Q: The target is a histidine kinase from Pseudomonas, possibly just one domain of it: MSRNNIQQLQGTEAWYSLLQDRAALLANPGAHHSVLITEARKLYSGNTIDRDELSDMLEQADGALSYAVEALLDGHESD

The starting binder is an antibody Fv: VH: QVKLVQSGAEVKKPGASVKVSCKASGYPFRSQLFAWVRQAPGQGLEWIGEILIYLNQTNYAQKFQGRATMTADTSTSTVYMELSSLRSEDTAVYYCARVGSSLAYLGVWGQGTTVTVSS VL: DIQMTQSPSSLSASVGDRVTITCQASQDIDRLLNWYQQKPGKAPKLLIYYAELLQSGVPSRFSGSGSGTDYTFTISSLQPEDIATYYCQQSYSDSRTFGGGTKVEIK

A model of the two together, with the target as the first chain:
Amino acid sequence: MSRNNIQQLQGTEAWYSLLQDRAALLANPGAHHSVLITEARKLYSGNTIDRDELSDMLEQADGALSYAVEALLDGHESD
Amino acid sequence: QVKLVQSGAEVKKPGASVKVSCKASGYPFRSQLFAWVRQAPGQGLEWIGEILIYLNQTNYAQKFQGRATMTADTSTSTVYMELSSLRSEDTAVYYCARVGSSLAYLGVWGQGTTVTVSS
Amino acid sequence: DIQMTQSPSSLSASVGDRVTITCQASQDIDRLLNWYQQKPGKAPKLLIYYAELLQSGVPSRFSGSGSGTDYTFTISSLQPEDIATYYCQQSYSDSRTFGGGTKVEIK
Repeated sequence: MSRNNIQQLQGTEAWYSLLQDRAALLANPGAHHSVLITEARKLYSGNTIDRDELSDMLEQADGALSYAVEALLDGHESD
Repeated sequence: QVKLVQSGAEVKKPGASVKVSCKASGYPFRSQLFAWVRQAPGQGLEWIGEILIYLNQTNYAQKFQGRATMTADTSTSTVYMELSSLRSEDTAVYYCARVGSSLAYLGVWGQGTTVTVSS
Repeated sequence: DIQMTQSPSSLSASVGDRVTITCQASQDIDRLLNWYQQKPGKAPKLLIYYAELLQSGVPSRFSGSGSGTDYTFTISSLQPEDIATYYCQQSYSDSRTFGGGTKVEIK
């Protein structure tokens, strides 16, 4: 396995770790979403992921943002 | 599935204001970003601005700064765009659209609201 | 504002022809460019985002490419239902400007 293949696997794994970092997401949903989008674009530009994977990652990042916004606003609306 | 349903046609005189509504359904409303775009008869598309609901954060094209006001009502999942000091050149179809991801593409569009400004 | 110069303003082609539309931005927009189709009396419809990504349900005869300031939209084999006006839009800056549009007709 070439060094580039090892780096591709590590880059994708790192991105999914960012996606699943619930503490960072809830601390600042907009900023964390921005990081997810920026890092996914870097993986695409570097040919680590293809266009279908990028589309899936963008959808997952949007879902994470929606989850976090609803979680924080429901917490704020409780007495 | 997201649907955007807009208010009906409006006829206004110069100097008046118009407020167009856009009711969203099918997704959690509070995390969404919505844009407004208009199209004068026989002309191209013109971006007016956008609103990020949960932050109540708006961004307007320079041309509309000071005349356009975007608001939202989370209890009815409705976005509004108000345009003041109307002129005949404001005659157009006004569209709302849901903005997808940080790449800011307009993935779901309302049916449009015709605003006619005439004396 | 970033100016988007779209060419041509109109074109007429035969069914089966390859159609090419271009957009040039006044500055580098980092592939943050979208393409829309609008049929008369209808709202615009997103076809392509991020210069080259097809929206779900869009036929594969539609494609996009480009980087920097120069972007291209292609219909590989024009069909009768493709009669429409096509718009590019940059989403790089906070003011998301559209190109002037390209009206596509069948001969």

How does it sit on the target?

A: It lies against a helical surface. All structures and outcomes here are computed predictions, and none comes from an experiment. H: and L: mark the binder's heavy and light chains, each numbered sequentially, and target residues have no prefix.

In CDR-H1, H:R30 forms salt bridges with E70, D74 and E77 and rests against L73, H:P28 meets E70, and H:S31 hydrogen-bonds to S66. H:Y54 in CDR-H2 covers V69, while H:S102 and H:L103 in CDR-H3 meet I37 and L58, respectively. On the light chain, L:D30, L:L32 and L:Y50 gather around R41, and L:E52 and L:L53 extend the interface over Y44, R51 and L54. L:R31 hydrogen-bonds to S45, and L:Y49 to S55.

Q: The first trial is R to G at position L:31, in CDR-L1. What happens?

A: The design is level with the start by the score, so the mutation is not kept. The hydrogen bond to S45 goes, but H:S101 gains one to D62, H:S102 reaches L58, and the L:D30 backbone bonds to R41. Either the arginine contributes little or these gains offset its loss.

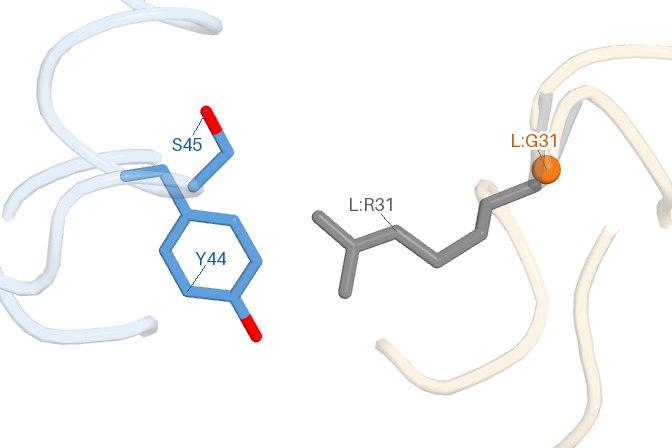
R to G at position L:31 near Y44 and S45, with the old side chain in gray, the new one in orange and target residues in blue. Here and below, any dashes link polar atoms that lie close in one sampled model; the description keeps to bonds found in a majority of the models.

Q: What about Y to F at position H:54?

A: It underperforms the start in silico. Phenylalanine still lies against V69, and only the hydroxyl is missing. That suggests the hydroxyl is useful, although no hydrogen bond to the target shows why.

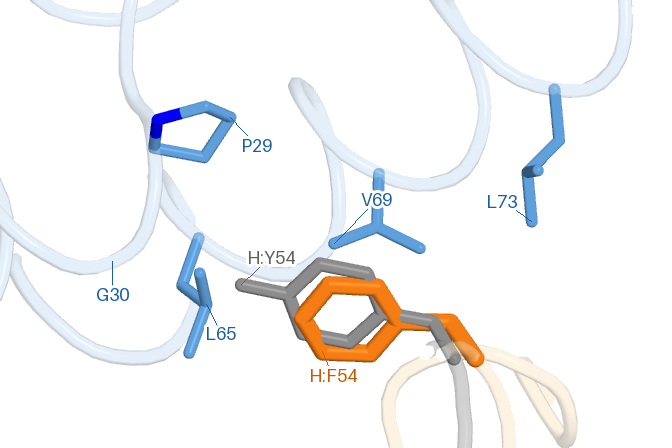
Y to F at position H:54, with P29, G30, L65, V69 and L73.

Q: And Y to R at position H:54?

A: This is predicted to destabilize the complex greatly. Tyrosine covers V69, whereas the arginine variant cannot be placed reliably, so its contacts are unknown. A flexible, charged side chain is plausibly a poor cover for a nonpolar valine.

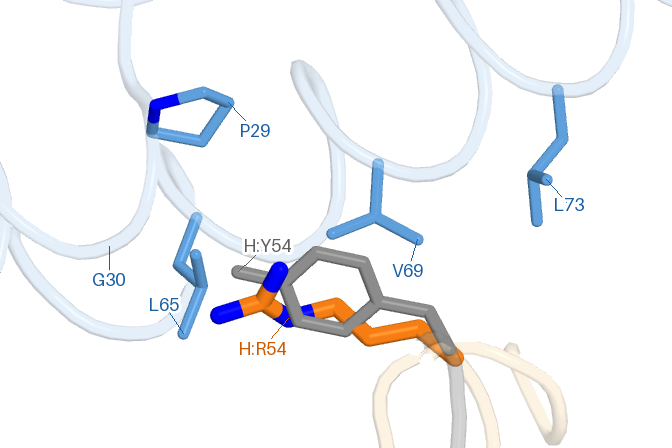
Y to R at position H:54, shown with P29, G30, L65, V69 and L73.

Q: How does L to F at position L:32, in CDR-L1, fare?

A: Predicted stability is essentially unchanged, and the start remains the best design so far. Both residues lie against R41. Arginine's long stem offers a surface for hydrophobic groups, and the ring seems to use it about as well as leucine does.

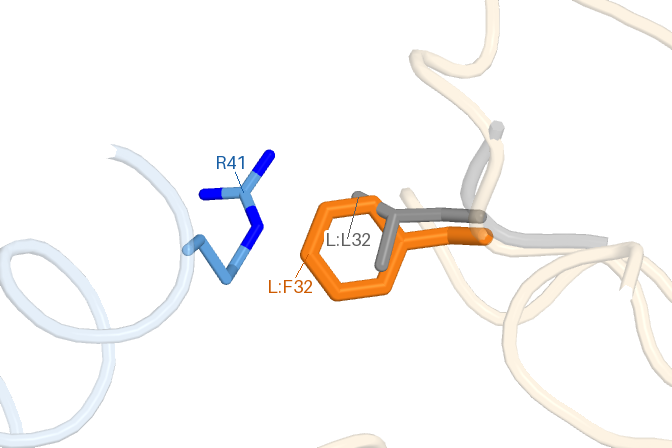
L to F at position L:32, beside R41.

Q: What does P to R at position H:28 do?

A: It ties with the start in silico and is not adopted. Proline's contact with E70 gives way to an arginine contact with S66, and H:S102 picks up L58. Although acidic residues are close, the new charge finds no salt bridge, which may be why nothing is gained overall.

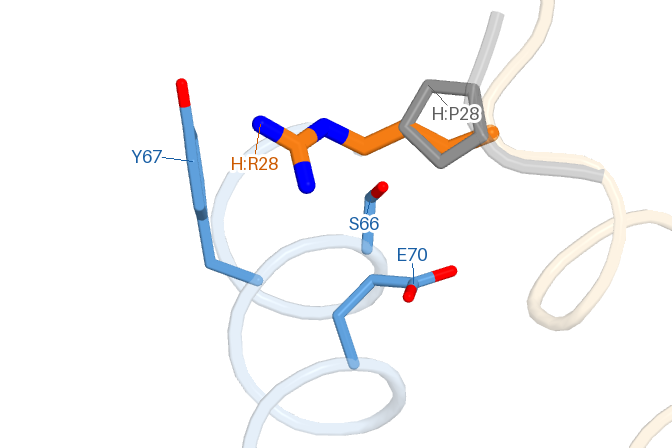
P to R at position H:28, with S66, Y67 and E70.

Q: And L to K at position L:32?

A: It is far inferior to the start by the score. Leucine rests against R41, but the lysine variant has no trustworthy placement to inspect. Repulsion between lysine and R41 is a likely cause, consistent with uncharged leucine and phenylalanine both being tolerated.

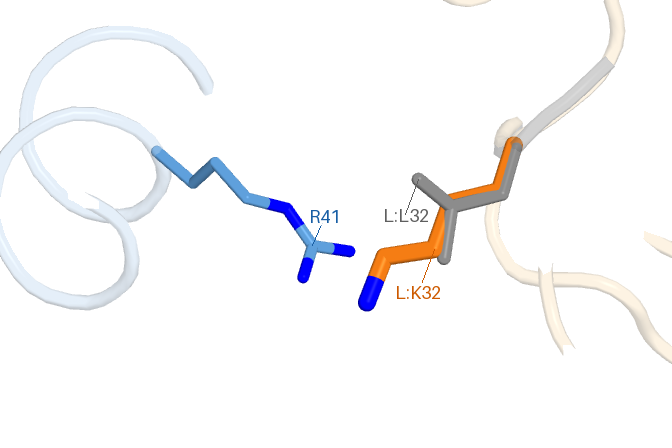
L to K at position L:32 beside R41, with the variant laid onto the earlier design's pose.

Q: What comes of S to H at position H:101, in CDR-H3?

A: It outperforms the start in silico and becomes the best design so far. Serine only grazes D62, while histidine settles against L65. H:S102 also gains L58, and the L:D30 backbone bonds to R41. Those side gains also appear with the neutral L:31 mutation, so the ring's contact with L65 is the likelier source of the benefit.

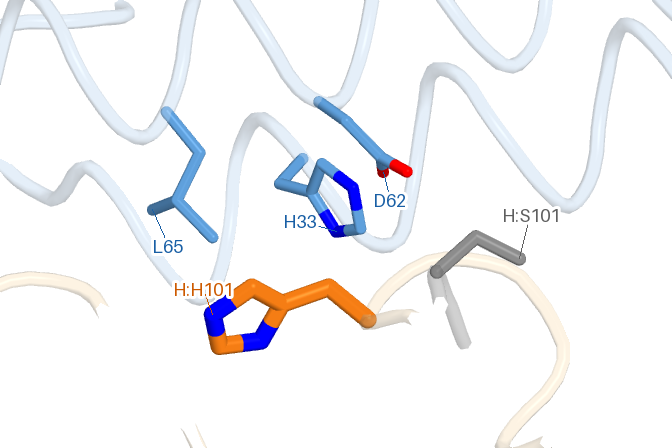
S to H at position H:101, with H33, D62 and L65.

Q: With H:H101 in place, how does Y to H at position H:54 compare?

A: By the score it is inferior to the best design so far. Histidine keeps the V69 contact, but its smaller, more polar ring may cover the valine less well. Tyrosine stays.

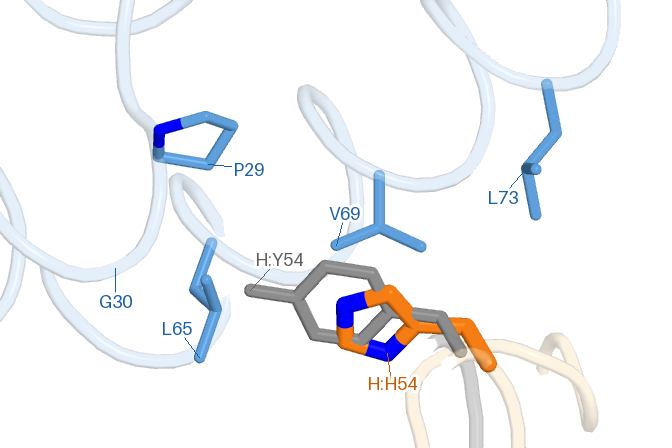
Y to H at position H:54, with P29, G30, L65, V69 and L73.

Q: What about G to M at position H:100, in CDR-H3?

A: The mutation is predicted to stabilize the complex and is carried forward alongside H:H101. Glycine has no lasting contact with the target, and methionine only brushes D62, so the contacts do not explain the gain. Replacing a flexible glycine might steady the loop, but that is conjecture.

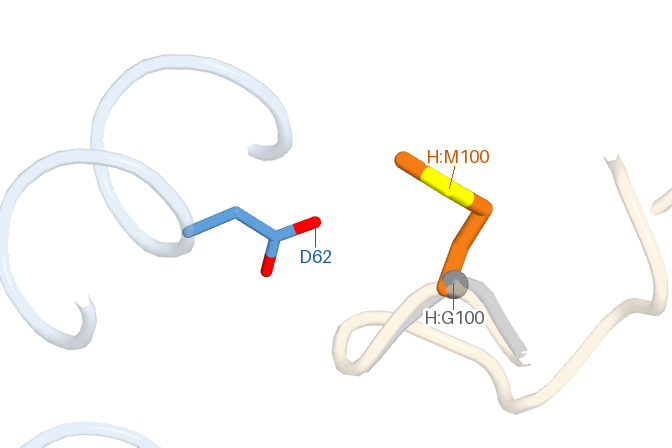
G to M at position H:100, near D62.

Q: How does S to M at position H:31 turn out?

A: It underperforms the best design so far in silico. Methionine still touches S66 and V69 but loses serine's hydrogen bond to S66. Either that loss or the extra bulk could be responsible.

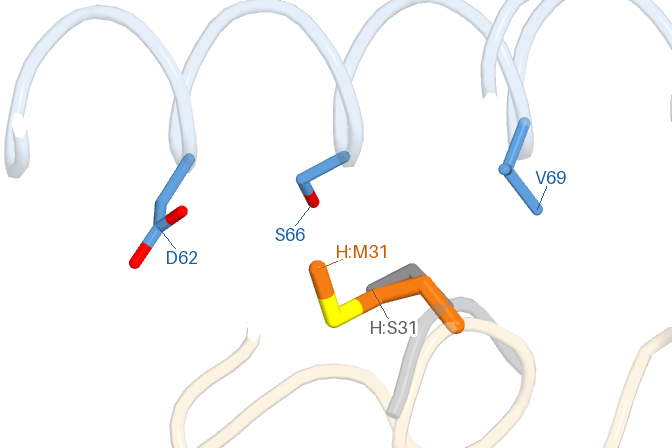
S to M at position H:31, with D62, S66 and V69.

Q: And S to K at position H:102?

A: A large destabilization is predicted. In the best design so far, this serine nestles against I37 and L58 and hydrogen-bonds to D62 through both side chain and backbone. Lysine keeps only a glancing contact with I37. H:H101 shifts from L65 to L58, L:L32 leaves R41, and L:E52 loses a backbone hydrogen bond to R51. Although lysine could in principle pair with D62, it seems too long for this spot and disturbs both chains.

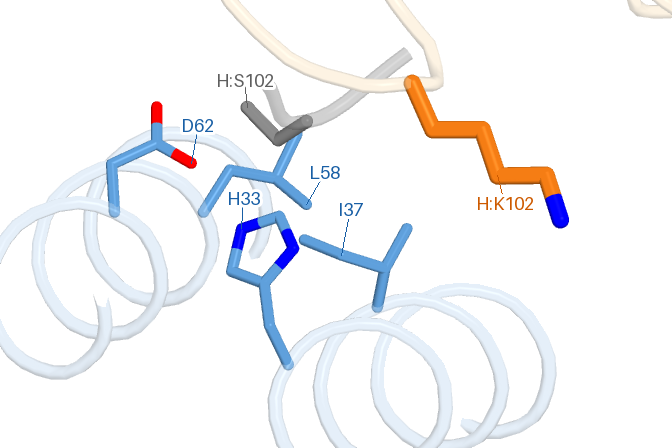
S to K at position H:102, with H33, I37, L58 and D62.

Q: What is the result of Y to M at position H:54?

A: In silico, it underperforms the best design so far by a wide margin. Methionine still meets V69, so a hydrophobic contact alone is apparently not enough. The milder losses with phenylalanine and histidine suggest that a flat, rigid ring matters.

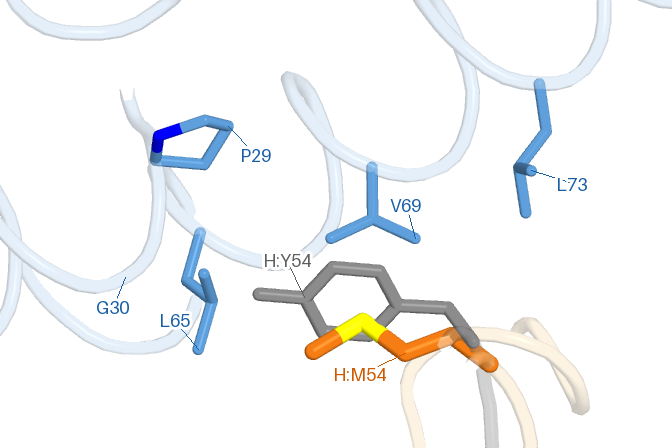
Y to M at position H:54, with P29, G30, L65, V69 and L73.

Q: How about S to A at position H:31?

A: The score shows no real difference from the best design so far, and serine stays. Alanine keeps the contacts with S66 and V69 without the hydrogen bond. That bond therefore looks dispensable, and bulk becomes the likelier reason for methionine's setback.

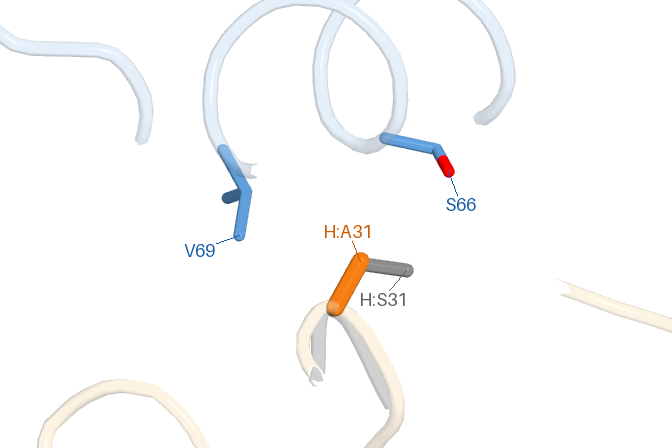
S to A at position H:31, with S66 and V69.

Q: What happens with R to K at position H:30?

A: Lysine is predicted to destabilize the complex. It keeps the L73 contact and the salt bridge with E77, but loses those with E70 and D74. Arginine's broad guanidinium group can engage several carboxylates at once, which lysine's compact amine probably cannot match here.

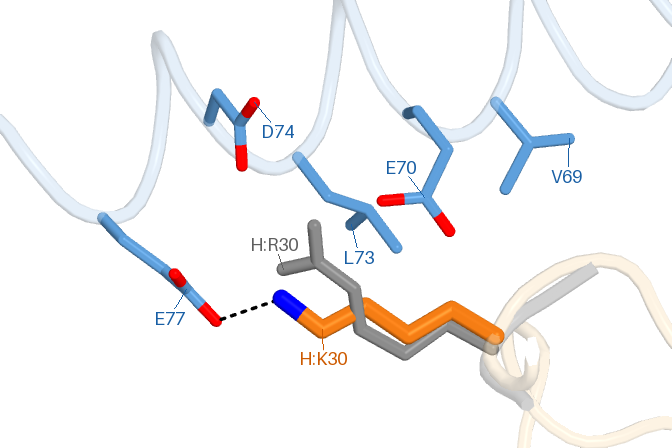
R to K at position H:30, with V69, E70, L73, D74 and E77.

Q: And Y to K at position H:54?

A: By the score, it is greatly inferior to the best design so far. Lysine still touches V69, and L:R31 gains a hydrogen bond to S45, but both H:L103 and L:L32 lose contact with R41. As with arginine and methionine, a flexible chain seems a poor substitute for the ring.

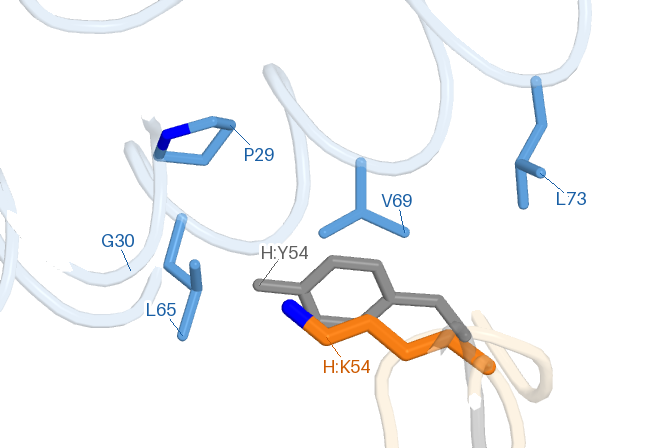
Y to K at position H:54, shown with P29, G30, L65, V69 and L73.

Q: Which design is best overall?

A: It combines G to M at position H:100 with S to H at position H:101. It is far superior to the start by the score, and its interface is predicted with confidence. Its sequence is: VH: QVKLVQSGAEVKKPGASVKVSCKASGYPFRSQLFAWVRQAPGQGLEWIGEILIYLNQTNYAQKFQGRATMTADTSTSTVYMELSSLRSEDTAVYYCARVMHSLAYLGVWGQGTTVTVSS VL: DIQMTQSPSSLSASVGDRVTITCQASQDIDRLLNWYQQKPGKAPKLLIYYAELLQSGVPSRFSGSGSGTDYTFTISSLQPEDIATYYCQQSYSDSRTFGGGTKVEIK

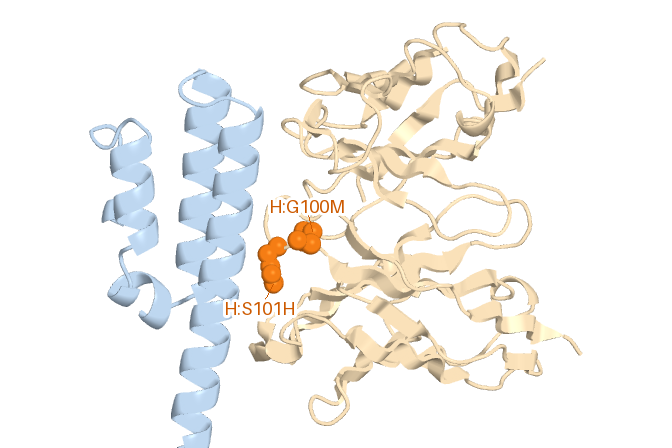
The whole final complex, with the target in pale blue, the binder in pale orange and the side chains that differ from the start as orange spheres.

Q: What does this target want from a binder?

A: On the heavy chain, the predictions favor arginine at H:30 for the acidic cluster of E70, D74 and E77, a small residue at H:31, and tyrosine at H:54 over V69. In CDR-H3 they favor methionine over glycine at H:100, histidine against L65 at H:101, and a compact serine at H:102 beside I37, L58 and D62. On the light chain, they favor an uncharged, hydrophobic side chain at L:32 against R41. H:L103, L:D30, L:Y50, L:E52 and L:L53 also carry the modelled interface, though no trial varies them, while H:28 and L:31 each tolerate the substitution tried.

The predictions argue against lysine at L:32, H:102 or H:30, bulk at H:31, and every replacement tried for H:Y54, especially those without a ring.